# Fitting an antibody to a polar site on a P-II protein

A surface rich in charged and polar side chains is hard to grip. Water already solvates these groups well, so a binder must repay the water it displaces with well-placed hydrogen bonds, salt bridges and close packing. The site considered here, a patch of helices and loops on a P-II family nitrogen regulator from Clostridia, poses this problem to an antibody Fv.

Target sequence: MQVFVFVLNRTEYLEPLMQQFSDHGLKGATVLDSRGMARILVNADDMPMFSGLRALLEPERKSSKTIFCVMEDEQVRIARDIVNHVTGGLDHPDSGIMFAMPVTFVEGLVKRS

Starting binder: VH: QVQLQESGPGLVKPSETLSLTCTVSGFSISGAHWHWVRQAPGKGLEWLGVIFNNGSTKYNTPFTSRLTISVDTSKNQFSLKLSSVTAADTAVYYCARSYLMALDHWGQGTLVTVSS VL: EIVLTQSPDFQSVTPKEKVTITCRASQSVGTMLHWYQQKPDQSPKLLIKHGDVLESGIPSRFSGSGSGTDFTLTINSLEAEDAATYYCQQTLVTPSTFGQGTKLEIK

This is the structural model for those sequences.
């Protein structure tokens, strides 16, 4: 079992991503509002005359979405494939980051019958 | 153990509607995603569509105007209706279950012939 | 639509030989590619899922490899009952598509 984590900066992808997860049998994802350090630092001082520049430096969003889901190893591979397909890949600026970590125990997960 | 069985008429006249039912045993139909796949005589496999456990459907592009997949949870069945059939729709029709989109259980298949 | 092209279309093989079948996708399917075996007058049977995961109950002489656009099904030490047609299927992009099939016969 692993926890899959995706920090999604371009939040217009959230709904198609969740739909694709569901279509491929991945369920139980949790979505949190989040902010990256670069976005926090740009917003630390108000710069009204450069508000257009601020928008260019980070996505036009008040927050990113952080998605996490506990899943089996083969499901992590599916989640990665879906993220790359829906987003076009994470090697572009402001695409976000995904990773997975092993989980030492899980409770509250409904198993497939 | 999960078992799938196709049923329906083996002969359908051109321009009419092909109607098949897949009966599922050993597993609740609301717990998985269900597919139709067909195979014309001597030809390869063709994916027709899927009904998801939430009731939504997706169809292969040539069939979007003619194909309907539906589920009857009370009978643990799902079905296919293909309207306006021609001889090109003659095929063996398979129902199948998917897990993480891999088709891990298949029915035995039923031949449907479209002929005057 | 993603086109899957299998090679070869047909192969006549001797028992105990190693057999390799390829499937090439017209664009990346990640690891969302599955292999099926179909014997004459039978339903297809899932062999390999998600590129390289052996389905439960399938003999270990079957293996899969690849990701992205190039995938391979391997049969180590072919047995007589392996005479069949083999299909790849991608499920990343709707509509799902199958390769044209590879027929294996025994010499």

All structures and binding effects are computed predictions, not measurements. Binder residues carry H: for the heavy chain or L: for the light chain, while unprefixed residues belong to the target. Numbering is sequential along each chain and follows no antibody scheme. Each design is made from and compared with the template, the best variant so far, and its mutations are carried forward only if it ranks higher.

## 1. Positions L:30 and L:93

Should I prioritize G to R at position L:30 together with V to S at position L:93?

Result: No, predicted binding falls sharply. In the template, L:G30 in CDR-L1 grazes D81 and L:V93 in CDR-L3 grazes H85. The variant cannot be placed reliably on the target, so its contacts are unknown, and neither mutation can be blamed alone.

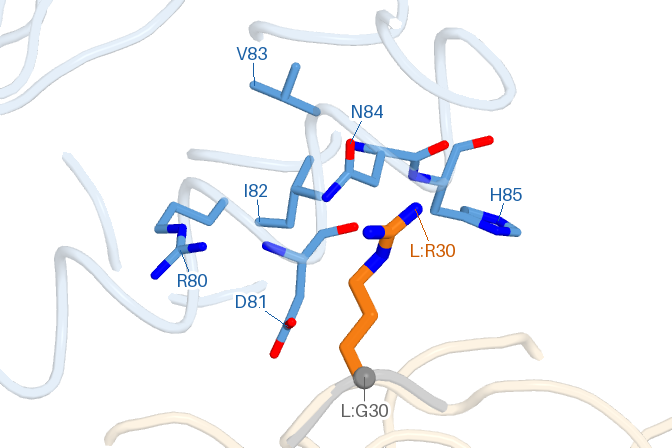
G to R at position L:30 is overlaid on the template's pose near D81, N84 and H85, with the old side chain gray, the new one orange and target residues blue. Dashes in these pictures mark polar contacts in a single prediction; the text follows the consensus of the predictions, so the two can differ.

## 2. Position L:29

Does binding get worse or better with V to Y at position L:29?

Result: Worse, according to the prediction. This CDR-L1 residue makes only marginal contact with D81, whether valine or tyrosine, so the contacts do not explain the decline. The larger ring may fit poorly within the loop itself.

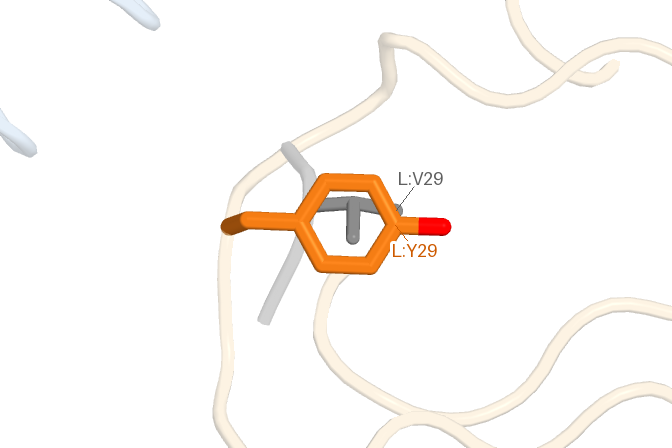
V to Y at position L:29 is shown with no target residue near enough to draw.

## 3. Position H:97

How does R to Y at position H:97 alter recognition of the target?

Result: Predicted recognition is about the same. The CDR-H3 arginine has no lasting target contact, and tyrosine only brushes R112. Elsewhere, L:K49 gains a salt bridge with E74 and L:L92 a backbone hydrogen bond to H24, but these bring no clear advantage.

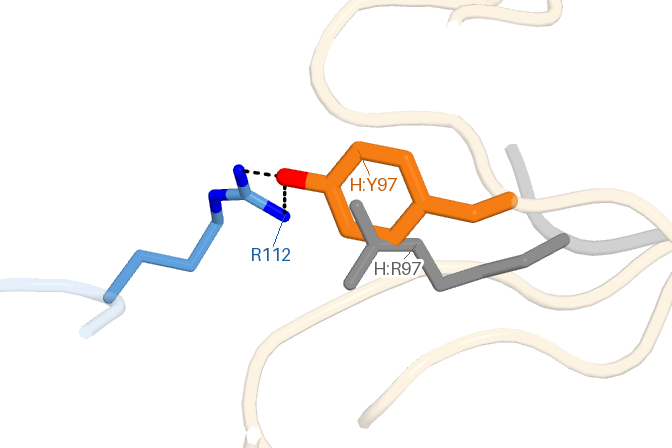
R to Y at position H:97 is shown beside R112.

## 4. Position L:92

Does L to S at position L:92 cost us anything in binding?

Result: Yes, the predicted loss is large. This CDR-L3 leucine rests against D81 and H85, a turn apart on a target helix. With serine, no dependable bound arrangement emerges. A small polar side chain probably cannot replace the nonpolar surface that leucine lays against the helix.

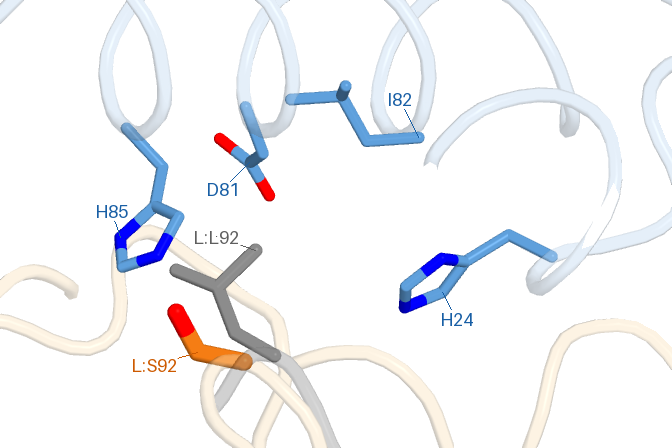
L to S at position L:92 is shown with H24, D81, I82 and H85.

## 5. Position H:100

Which label suits L to G at position H:100: beneficial, detrimental or neutral?

Result: Detrimental to predicted binding. The leucine reaches from CDR-H3 to nestle among G25, E74, Q75 and I78, whereas glycine keeps only a faint contact with I78. Removing the side chain likely leaves this space unfilled and may also loosen the loop.

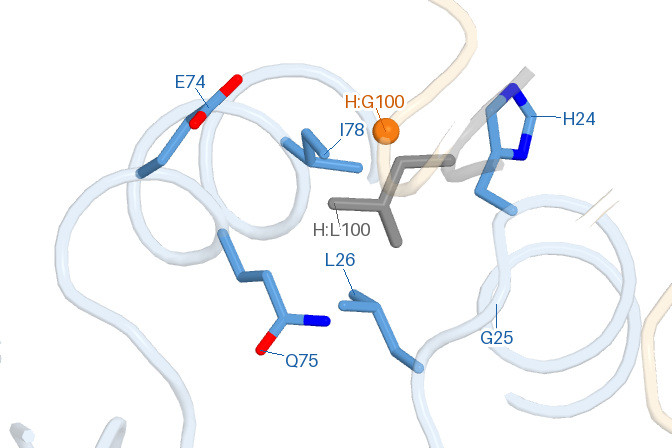
L to G at position H:100 is shown among G25, E74, Q75 and I78.

## 6. Position L:30

If you try G to L at position L:30, what outcome do you anticipate?

Result: Essentially no change in predicted binding. Leucine presses against D81, which glycine hardly reaches, but L:M32 loses its own packing there, so one contact may simply replace another. H:H33 also gains a hydrogen bond to the D23 backbone, and L:K49 a salt bridge with E74, without net benefit. The position evidently does not require glycine.

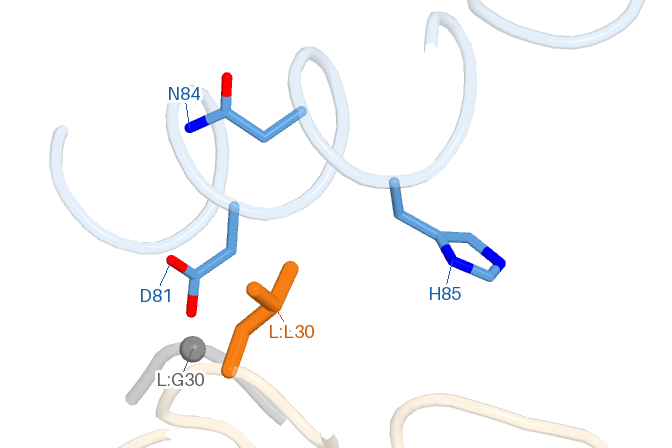
G to L at position L:30 is shown near D81, N84 and H85.

## 7. Position H:100

Should I prioritize L to H at position H:100 when choosing which binders to make?

Result: There is no particular reason to, as predicted binding holds level. Histidine gives up leucine's contacts with G25 and I78, but lies against E72, E74 and Q75 and hydrogen-bonds to the glutamates. Read alongside glycine, this suggests that the position needs a substantial side chain, with polar contacts able to stand in for nonpolar ones.

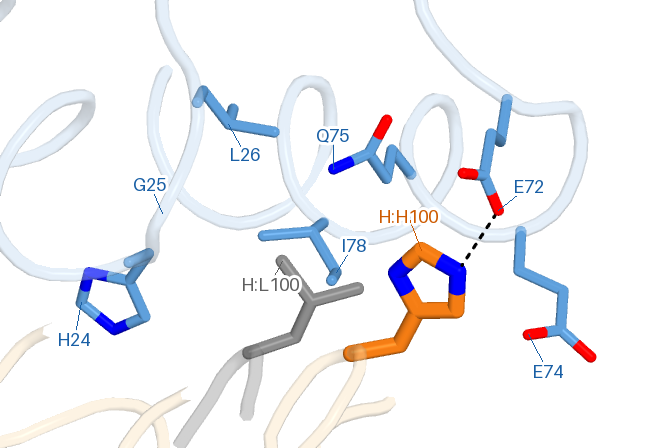
L to H at position H:100 is shown with E72, E74, Q75 and I78.

## 8. Position L:92

Can you tell whether binding gets worse or better with L to N at position L:92?

Result: Much worse, the prediction says. Leucine's packing against D81 and H85 gives way to a complex too uncertain to interpret. Asparagine is branched and closer to leucine in size than serine is, which hints that polarity is part of the trouble.

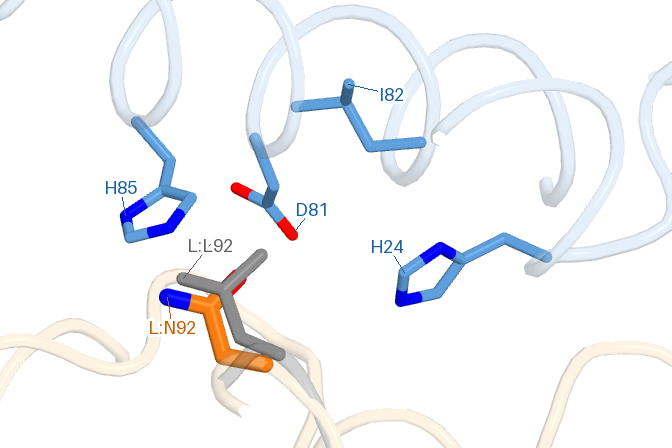
L to N at position L:92 is overlaid on the template's pose beside H24, D81, I82 and H85.

## 9. Position H:97

How does R to E at position H:97 alter the way the binder recognises the target?

Result: Modelled recognition is essentially unchanged. Reversing the charge creates a salt bridge with R112, where arginine has no stable partner. R112 lies near the end of the target chain, and a pairing there may be too mobile or exposed to add much.

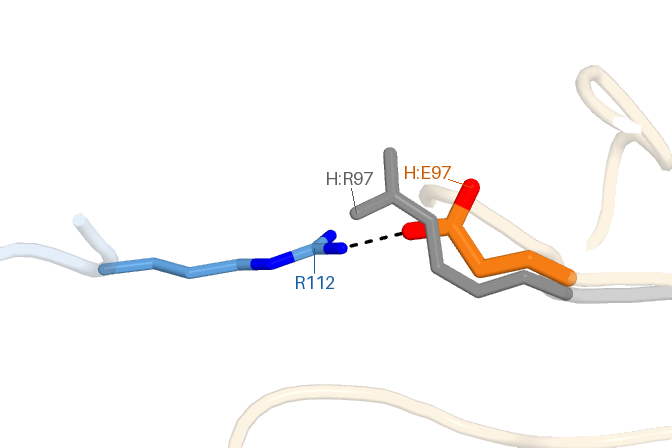
R to E at position H:97 is shown with R112.

## 10. Position L:92

Is there any cost to binding from L to Y at position L:92?

Result: Yes, a heavy cost is predicted. Tyrosine offers ample surface to replace leucine's against D81 and H85, yet the variant finds no convincing placement. Its long, rigid ring and hydroxyl may not fit, so bulk alone seems insufficient.

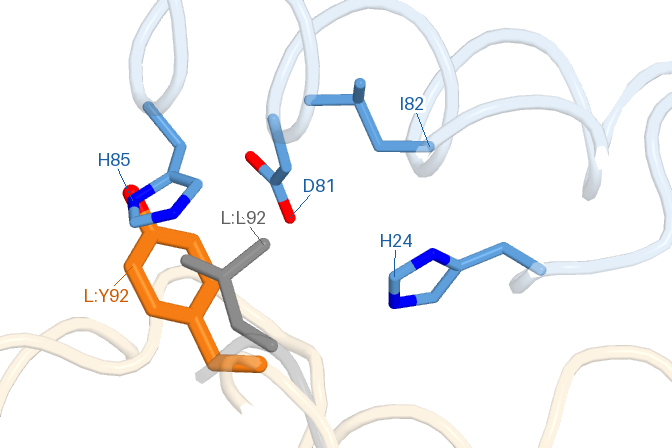
L to Y at position L:92 is shown among H24, D81, I82 and H85.

## 11. Position L:92

Is L to Q at position L:92 beneficial, detrimental or neutral?

Result: Strongly detrimental to computed binding. Glutamine is flexible and near leucine in volume, but again no trustworthy complex shows what becomes of the D81 and H85 contacts. Serine, asparagine, tyrosine and glutamine together suggest a need for leucine's nonpolar character, its shape, or both.

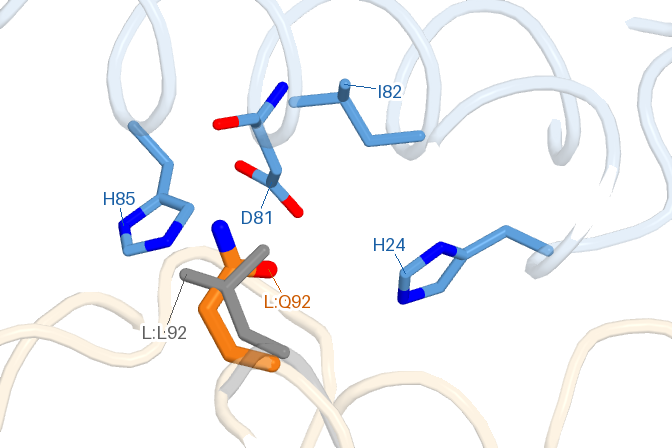
L to Q at position L:92 is overlaid on the template's pose near H24, D81, I82 and H85.

## 12. Positions H:99 and L:31

What do you anticipate from Y to W at position H:99 combined with T to N at position L:31?

Result: A steep decline in predicted binding. In the template, H:Y99 in CDR-H3 skims E74 and Q75, while L:T31 in CDR-L1 hydrogen-bonds to D81 through both backbone and side chain. The variant's position on the target is unresolved. Disturbed bonding to D81 and crowding by tryptophan are both plausible, and this design cannot separate them.

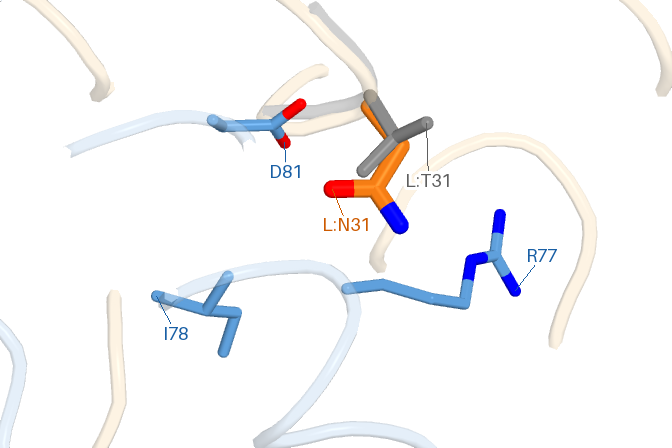
T to N at position L:31 is overlaid on the template's pose beside R77, I78 and D81.

## 13. Position H:52

Does F to Y at position H:52 deserve priority?

Result: Not particularly, since expected binding is about the same. Either ring sits against D23 from CDR-H2, and the added hydroxyl finds no target partner. The starting binder is still the template.

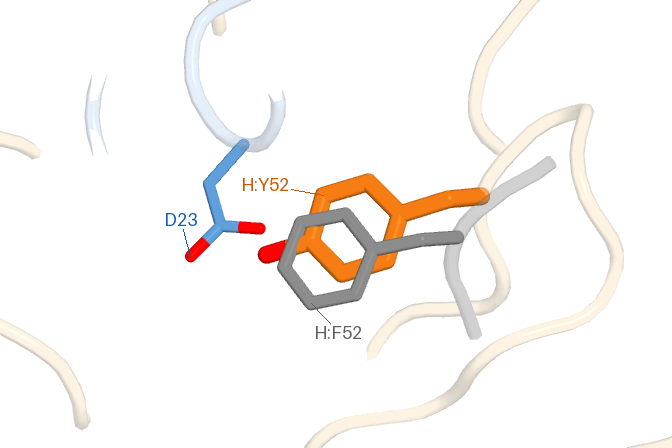
F to Y at position H:52 is shown beside D23.

## 14. Position H:53

Is binding worse or better with N to D at position H:53?

Result: Better, by prediction. The CDR-H2 asparagine has no persistent target contact, whereas aspartate forms a salt bridge with K27. The side chains are nearly the same shape, so the gain probably comes from placing a negative charge near the lysine. This design becomes the template.

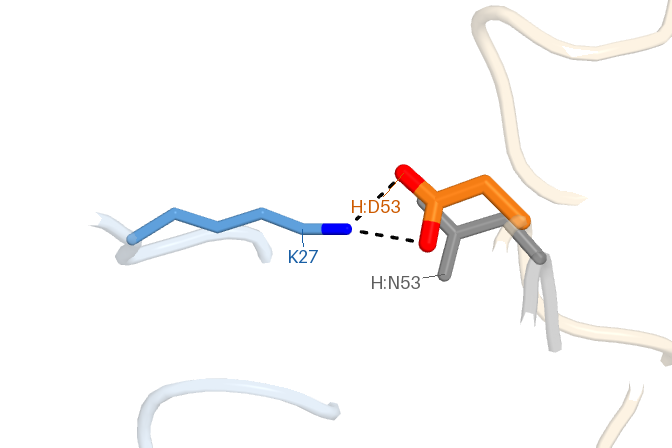
N to D at position H:53 is shown with K27.

## 15. Positions H:56 and L:32

How do S to R at position H:56 and M to L at position L:32 together alter recognition?

Result: Predicted recognition improves. In CDR-H2, serine makes no sustained contact, but the longer arginine lies along Q19 and forms a salt bridge with D23. In CDR-L1, methionine touches H24, I78 and D81, while leucine packs only against I78. The new charge pair is a tempting explanation, though the less flexible leucine could also help, and neither is tested alone. Both mutations join H:D53 in the template.

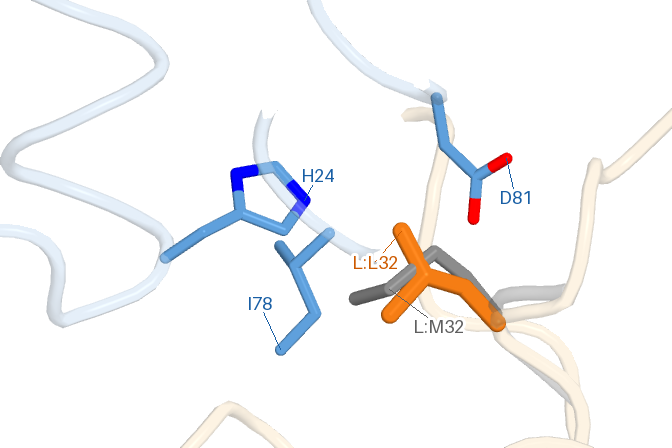
M to L at position L:32 is shown with H24, I78 and D81.

## 16. Position H:33

Does H to Y at position H:33 cost us anything in binding?

Result: No, it gains predicted binding. The CDR-H1 histidine only just reaches S22, D23 and G25. Tyrosine settles against D23 and G25 and hydrogen-bonds to K27 and the S22 backbone, probably because its longer, hydroxyl-tipped ring spans the gap. Elsewhere, L:L92 gains a backbone hydrogen bond to H24, and H:R56 loses its packing against Q19. The mutation enters the template.

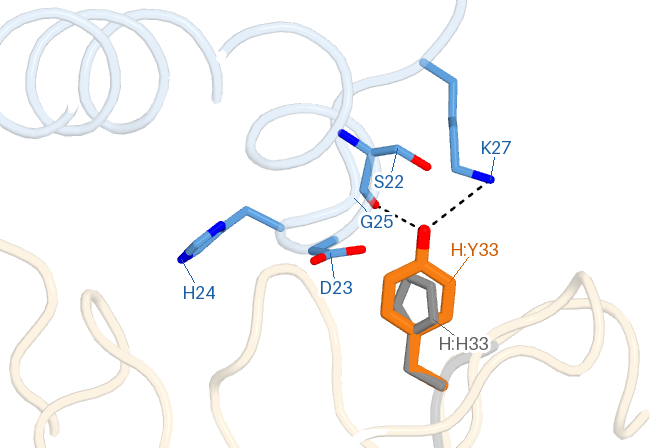
H to Y at position H:33 is shown with S22, D23, G25 and K27.

## 17. Position H:101

Which label fits M to P at position H:101: beneficial, detrimental or neutral?

Result: Neutral for predicted binding. Proline leans on H24 as methionine does, suggesting that a compact nonpolar ring suffices and that CDR-H3 tolerates the stiffer backbone. The template keeps methionine.

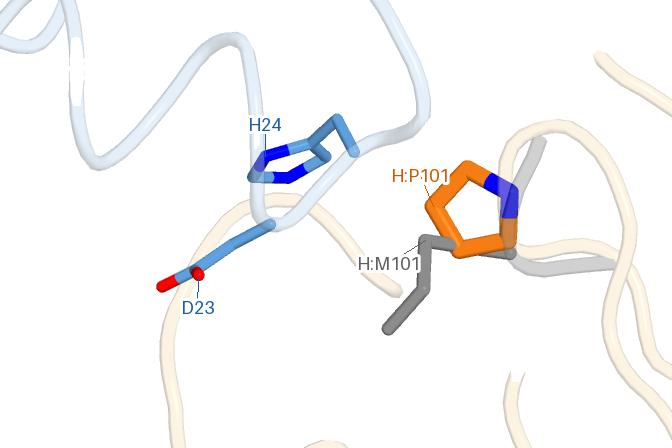
M to P at position H:101 is shown near D23 and H24.

## The highest-ranked variant

Design 16 is the best of the series, with predicted binding far better than that of the starting binder. It carries H to Y at position H:33, N to D at position H:53, S to R at position H:56 and M to L at position L:32.

Final binder: VH: QVQLQESGPGLVKPSETLSLTCTVSGFSISGAYWHWVRQAPGKGLEWLGVIFDNGRTKYNTPFTSRLTISVDTSKNQFSLKLSSVTAADTAVYYCARSYLMALDHWGQGTLVTVSS VL: EIVLTQSPDFQSVTPKEKVTITCRASQSVGTLLHWYQQKPDQSPKLLIKHGDVLESGIPSRFSGSGSGTDFTLTINSLEAEDAATYYCQQTLVTPSTFGQGTKLEIK

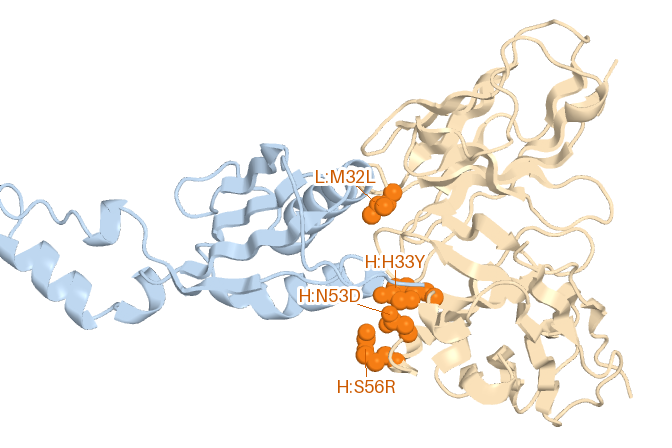
The whole final complex is shown with the target pale blue, the binder pale orange and the side chains that differ from the start as orange spheres.

## What this target wants from a binder

Around S22 to K27, the predictions favor matched charges and aromatic reach: aspartate at H:53 for K27, and tyrosine at H:33 for both packing and hydrogen bonding. D23 meets a ring at H:52, either phenylalanine or tyrosine, and the positive charges of H:K58 and H:R56. The evidence for H:R56 is shared with L:L32, which rests on I78.

Along the helix from E74 to H85, the predictions most clearly favor keeping leucine at L:92. They also favor a space-filling residue at H:100, where leucine and histidine both serve. L:T31 bonds to D81, L:H50 engages E74, R77 and I78, and L:D52 pairs with R77, although no design isolates their contributions. Nearby, H24 takes backbone hydrogen bonds from CDR-L3 and nonpolar contact from methionine or proline at H:101.

The predictions argue against polar residues or tyrosine at L:92, glycine at H:100 and tyrosine at L:29. They also disfavor L:R30 with L:S93, and H:W99 with L:N31. An added contact is not enough to justify a mutation: reaching K27 with a salt bridge improves predicted binding, while reaching R112 with one leaves it about the same.